User: What surface does this nanobody cover on the CBM20 domain of rice 4-alpha-glucanotransferase DPE2?

Target: KKSLNTVTLVFKLPYYTQWGQSLLIAGSEPALGSWNVKQGLSLSPVHQGNELIWSGRVSVATGFTCQYNYYVVDDNKNVLRSESGEKRKLVLPEGVQDGDVVEIRDWWQ

Starting nanobody: QVQLQESGGGLVQPGSSLRLSCAASGFSGIIIRMHWVRQAPGKGPEWVSSINLDGNDKNYATSVKGRFSISRDNPSKTLYLQMNSLRPEDSAVYYCAAEGIFPGPNREIIVVYRGQGTQVTVSS

Reply: It covers the target strand from Val101 to Arg105, a nonpolar patch around Pro93, and a more polar area around Arg88 and Asp106. The binder's CDR3 loop lies along that strand, pairing backbone to backbone. Both chains are numbered sequentially, without an antibody scheme. All structures and outcomes here are computed predictions, not assay measurements.

Each trial changes the best binder so far, called the parent sequence, and is compared with it.

User: What does Glu108→Asp in CDR3 do?

Reply: Computed binding stays about level, so the parent sequence stands. The shorter residue keeps the backbone hydrogen bond with target Arg105 but loses the salt bridge to it and the contact with target Trp107. Neither appears essential.

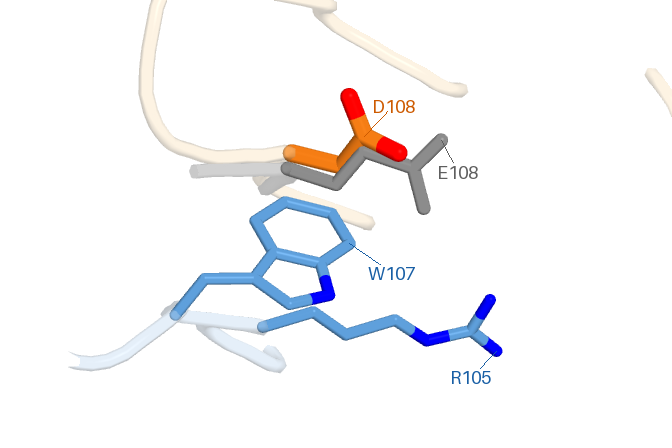
Glu108→Asp, with the old side chain gray, the new one orange, and target Arg105 and Trp107 blue. Only one of the repeated predictions is pictured each time, with dashes for its possible hydrogen bonds; the text goes by what most predictions agree on, which may be fewer bonds.

User: And Arg107→Thr, next door?

Reply: Computed binding goes up slightly, and the change is kept. Arginine reaches target Tyr68, Lys89 and Ile104 and forms a salt bridge with Asp106, but sits near the positive Arg88. Threonine hydrogen-bonds to target Asp106 and the Arg105 backbone. Relief from repulsion may outweigh the lost contacts.

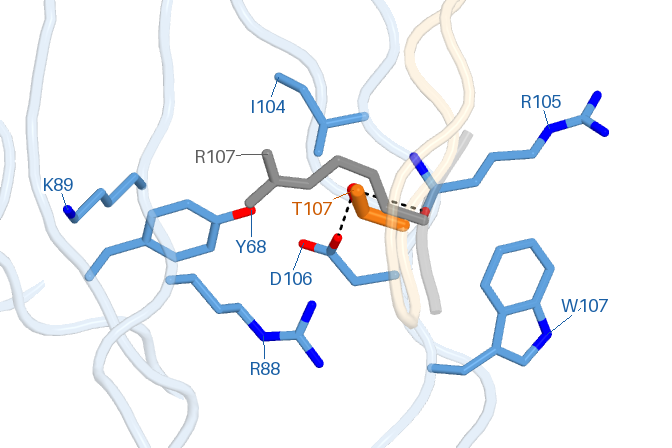
Arg107→Thr among target residues including Tyr68, Arg88, Arg105 and Asp106.

User: What about Asn106→Met, Glu108→Asp, Ile109→Tyr and Ile110→Val together?

Reply: Computed binding goes up slightly, and all four enter the parent sequence. Tyr109 keeps isoleucine's contacts with target Pro93 and Ile104, adds Val91 and Val102, and hydrogen-bonds to the Val91 backbone. Met106 trades hydrogen bonds with target Trp107 and Gln109 for packing against Gln109. Asp108 loses its salt bridge to target Arg105 while binder Glu99 gains one, and Val110 keeps its backbone pairing with target Glu103 but no longer packs there. No single change can take the credit.

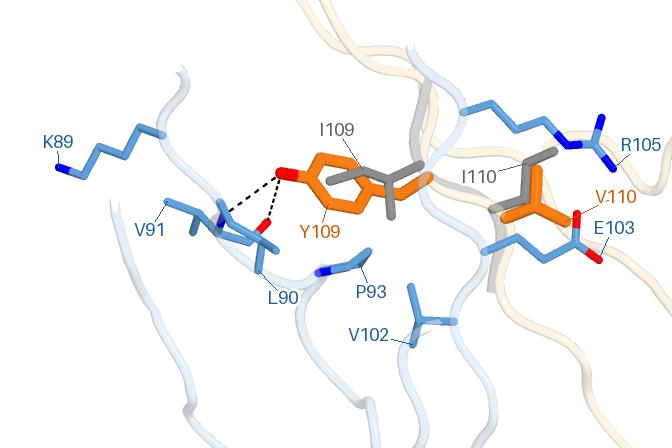
Ile109→Tyr and Ile110→Val near target Val91, Pro93, Val102, Glu103 and Arg105.

User: How does Val112→Tyr, further along CDR3, fare?

Reply: Computed binding hardly moves, and valine stays. Tyrosine preserves the backbone pairing with target Val101, adding packing against Val101 and Glu103 and a hydrogen bond to Glu103. Binder Glu99 loses its salt bridge, possibly offsetting those gains.

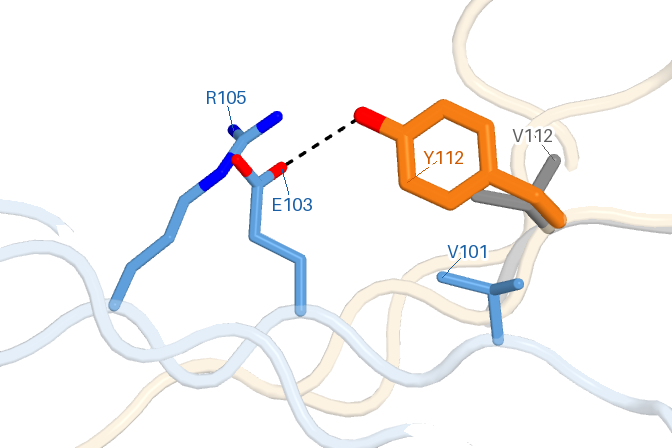
Val112→Tyr beside target Val101, Glu103 and Arg105.

User: What comes of Phe102→Ile, Met106→Trp, Asp108→Ser and Tyr109→Trp?

Reply: Computed binding is much the same, so none is kept. Ile102 touches target Pro93 as phenylalanine does, but the binder shifts. Trp106 spreads onto target Ser84 through Glu86, Ser108 bonds to target Asp106, and Trp109 leaves the nonpolar patch to take over the pairing with target Arg105. Binder Val110 loses its backbone pairing, so one set of contacts seems to replace another.

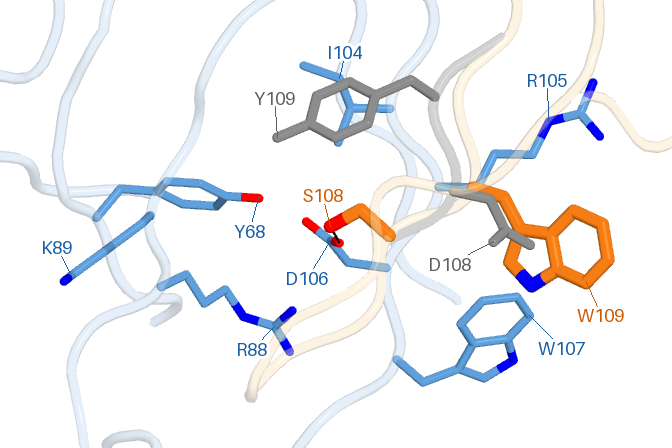
Tyr109→Trp and Asp108→Ser near target Arg88, Arg105, Asp106 and Trp107.

User: What happens with Thr107→Trp?

Reply: Computed binding goes down sharply, and threonine stays. Threonine rests against target Asp106 and hydrogen-bonds to it, whereas the tryptophan variant cannot be placed reliably. A rigid, bulky ring may not fit where small threonine or flexible arginine can.

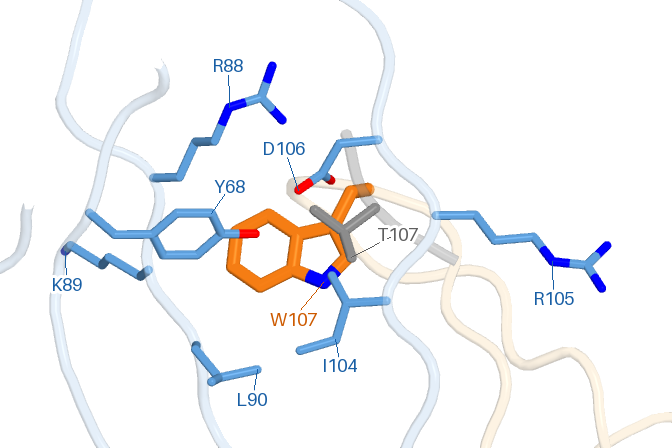
Thr107→Trp near target Tyr68, Arg88, Ile104 and Asp106.

User: And Ser28→Thr and Gly29→Phe in CDR1, with Ile101→Leu and Met106→Gly in CDR3?

Reply: Computed binding holds steady, leaving the parent sequence in place. The first three positions make no lasting target contact before or after. Glycine only grazes the surface where methionine engages target Arg88 and Gln109, while binder Val111 and Val112 gain contacts. Methionine seems dispensable in this combination.

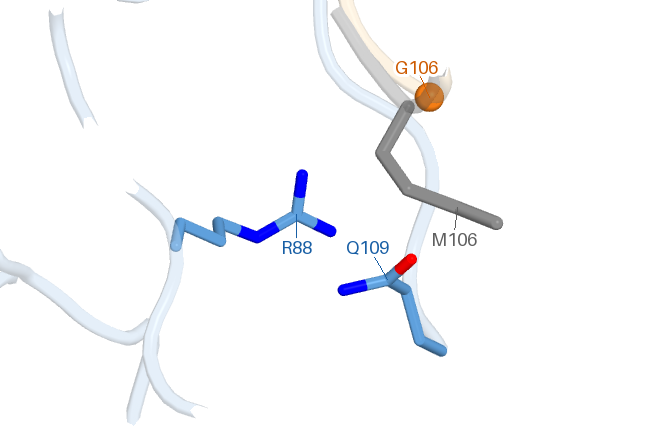
Met106→Gly beside target Arg88 and Gln109.

User: What does Tyr109→Ile do alone?

Reply: Computed binding goes down, so tyrosine is retained. Isoleucine touches only target Pro93, giving up Val91, Val102 and Ile104 along with the hydrogen bond. Binder Val112 also loses its backbone pairing, and Glu99 its salt bridge. Tyrosine may help seat the whole loop in this sequence.

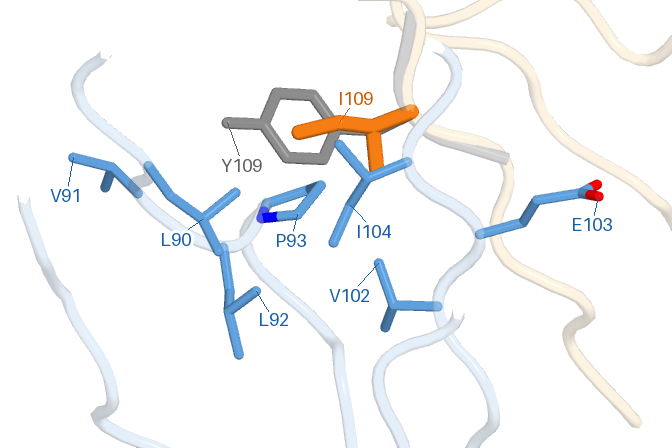
Tyr109→Ile near target Val91, Pro93, Val102 and Ile104.

User: How about Gly100→Glu, early in CDR3?

Reply: Computed binding goes up, and Glu100 joins the parent sequence. Neither residue contacts the target consistently. Binder Val112 gains contact with target Glu103 and binder Val111 loses contact with target Val102, but these shifts do not explain the gain.

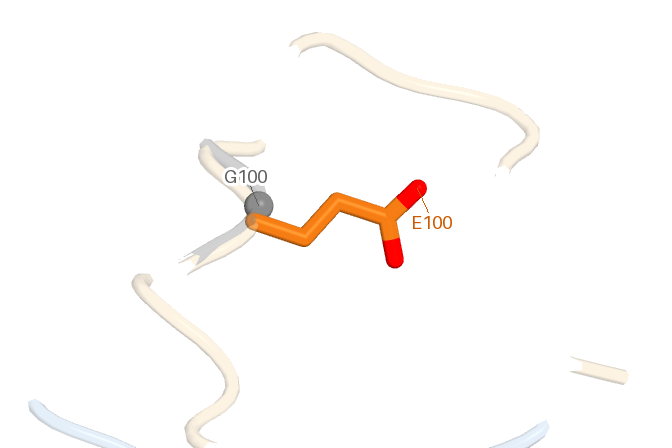
Gly100→Glu, with no target residue close enough to draw.

User: With Glu100 present, what does Val112→Tyr do?

Reply: Computed binding again shows little difference, and valine remains. Tyrosine adds packing against target Val101 and a hydrogen bond to target Glu103, while the binder's Glu99 salt bridge disappears once more.

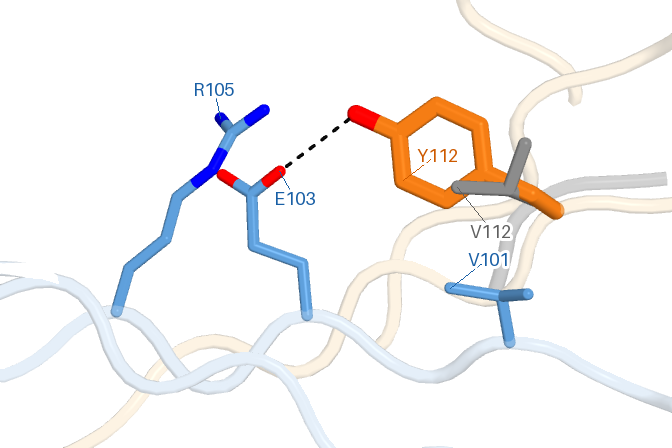
Val112→Tyr with target Val101, Glu103 and Arg105.

User: What follows from Ser28→Thr, Met106→Gly, Tyr109→Ile and Val112→Pro?

Reply: Computed binding goes down a long way, and the set is dropped. Thr28 makes no steady contact, Gly106 forms backbone bonds with target Arg88 and Trp107, and Ile109 covers less of the nonpolar patch. Pro112 loses the pairing with target Val101. Proline lacks a backbone amide hydrogen, making it a plausible cause, though this trial does not isolate it.

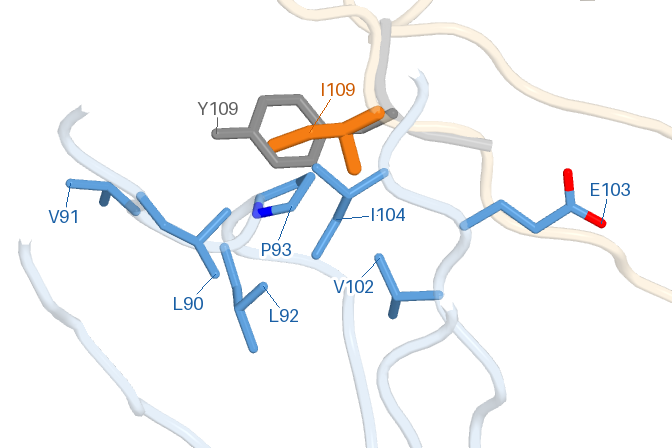
Tyr109→Ile beside target Leu90, Val91, Pro93 and Val102.

User: And Tyr109→Ile alone, in the parent sequence carrying Glu100?

Reply: This time computed binding is roughly unchanged, and tyrosine stays. Isoleucine again reaches only target Pro93, but binder Val112 keeps its backbone pairing and binder Val111 picks up target Pro93 and Val96. Tyrosine's value apparently depends on the surrounding sequence.

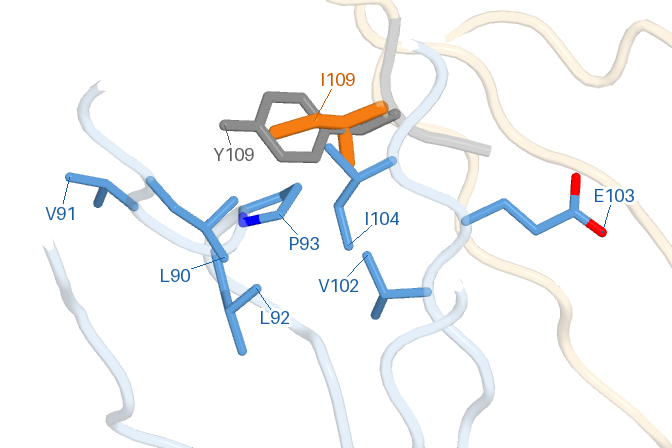
Tyr109→Ile with target Val91, Leu92, Pro93, Val102 and Ile104.

User: What is the effect of Asp108→Leu?

Reply: It leaves computed binding about where it is, and is not kept. Leucine preserves the backbone bond with target Arg105 and the contact with Trp107, and also leans against Arg105. A negative charge seems unnecessary here.

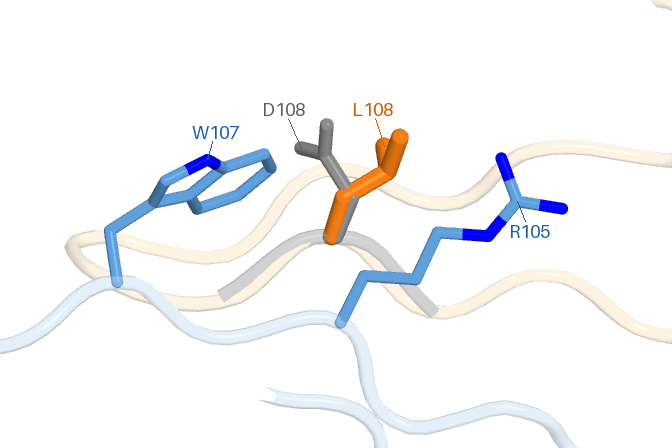
Asp108→Leu beside target Arg105 and Trp107.

User: What about Phe102→Tyr, Thr107→Arg, Asp108→Glu and Tyr109→Ile?

Reply: Together they send computed binding down, so the parent sequence stands. Tyr102 still meets target Pro93. Arg107 and Glu108 regain salt bridges with target Asp106 and Arg105, respectively, but Arg107 again approaches target Arg88, Ile109 covers less surface, and binder Glu99 loses its salt bridge. Repulsion and reduced packing may both contribute.

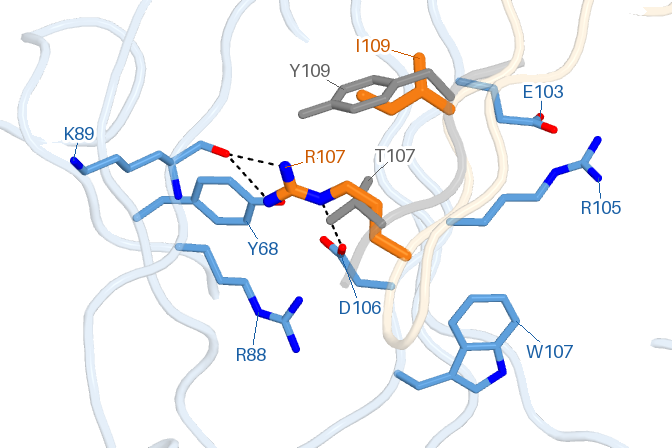
Thr107→Arg and Tyr109→Ile near target Tyr68, Arg88, Arg105 and Asp106.

User: What does Ser28→Thr do by itself?

Reply: Computed binding is essentially flat, and serine stays. Neither residue has a lasting target contact at this CDR1 position, which fits the lack of effect.

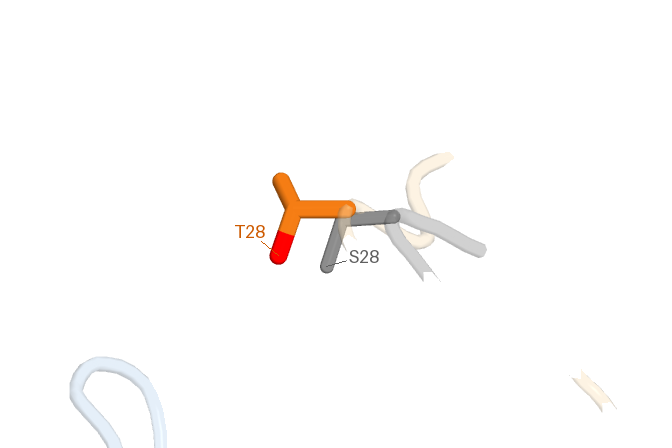
Ser28→Thr, with no target residue near enough to show.

User: How does Val110→Ile fare?

Reply: Computed binding goes down slightly, so valine is retained. Both pair with the target Glu103 backbone and touch Arg105. Isoleucine adds packing against Glu103, but binder Val112 loses its own contact there and binder Glu99 loses its salt bridge. The extra carbon may crowd these neighbors.

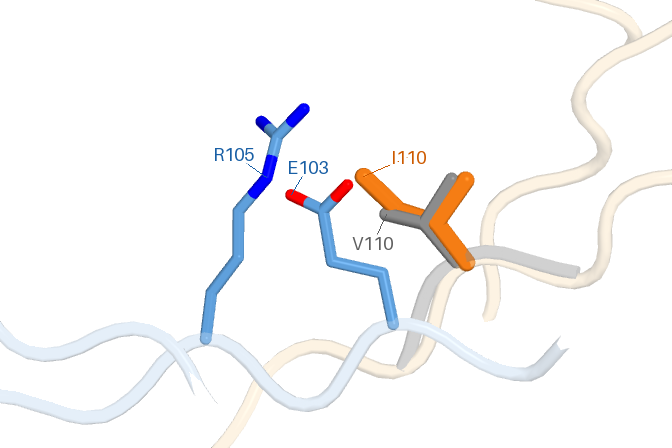
Val110→Ile beside target Glu103 and Arg105.

User: And Val110→Trp?

Reply: Computed binding goes down steeply, and the change is discarded. Valine sits against target Glu103 and Arg105, but no dependable arrangement emerges with tryptophan. Together with the isoleucine result, this suggests limited room.

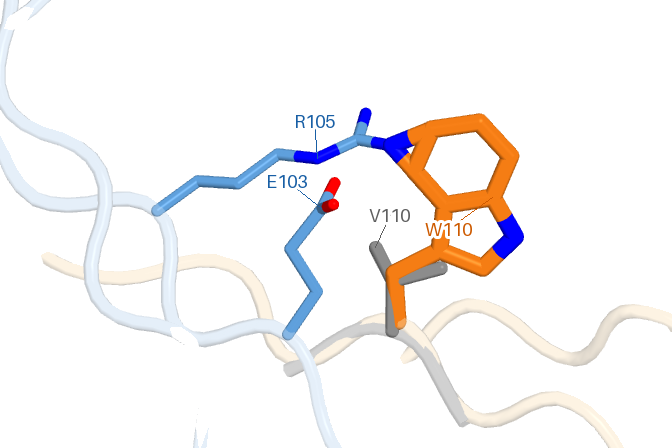
Val110→Trp with target Glu103 and Arg105.

User: What happens with Asp108→Ile?

Reply: Computed binding goes down, and aspartate stays. The local contacts with target Arg105 and Trp107 survive, but binder Glu99 loses its salt bridge, and binder Met106 and Tyr109 lose some packing. Since leucine is tolerated, isoleucine's branching next to the backbone may be the difficulty.

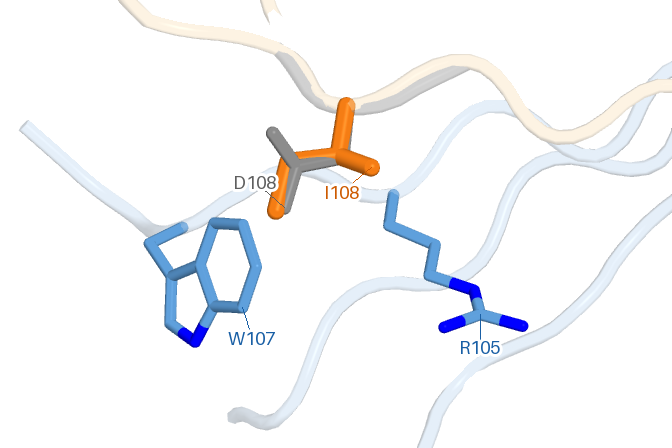
Asp108→Ile beside target Arg105 and Trp107.

User: Which design comes out best overall?

Reply: It carries Gly100→Glu, Asn106→Met, Arg107→Thr, Glu108→Asp, Ile109→Tyr and Ile110→Val. Its computed binding is far above that of the start, with moderate confidence in the predicted interface.

Final nanobody: QVQLQESGGGLVQPGSSLRLSCAASGFSGIIIRMHWVRQAPGKGPEWVSSINLDGNDKNYATSVKGRFSISRDNPSKTLYLQMNSLRPEDSAVYYCAAEEIFPGPMTDYVVVYRGQGTQVTVSS

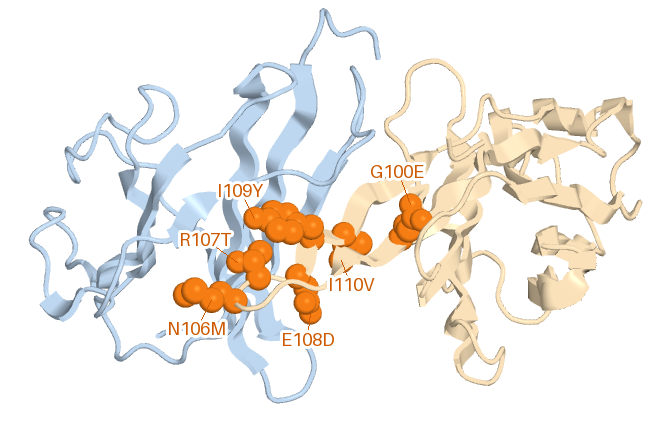
The final complex, with the target pale blue, the binder pale orange, and side chains that differ from the start as orange spheres.

User: So what does this target want from a binder?

Reply: The predictions favor a CDR3 whose backbone at 108, 110 and 112 pairs with target Arg105, Glu103 and Val101. On the binder, they prefer small, polar threonine at 107 and compact valine at 110. Tyrosine at 109 covers the target's Pro93 patch, helped by binder Phe102, although isoleucine does about as well once Glu100 is present. Glu100 itself is favored for reasons the contacts leave open.

Binder position 108 accepts aspartate, glutamate or leucine, and 112 accepts valine or tyrosine. The predictions argue against tryptophan at 107 or 110, isoleucine at 108 and, more mildly, arginine at 107 or isoleucine at 110. Proline at 112 is also suspect, though it appears only alongside other changes.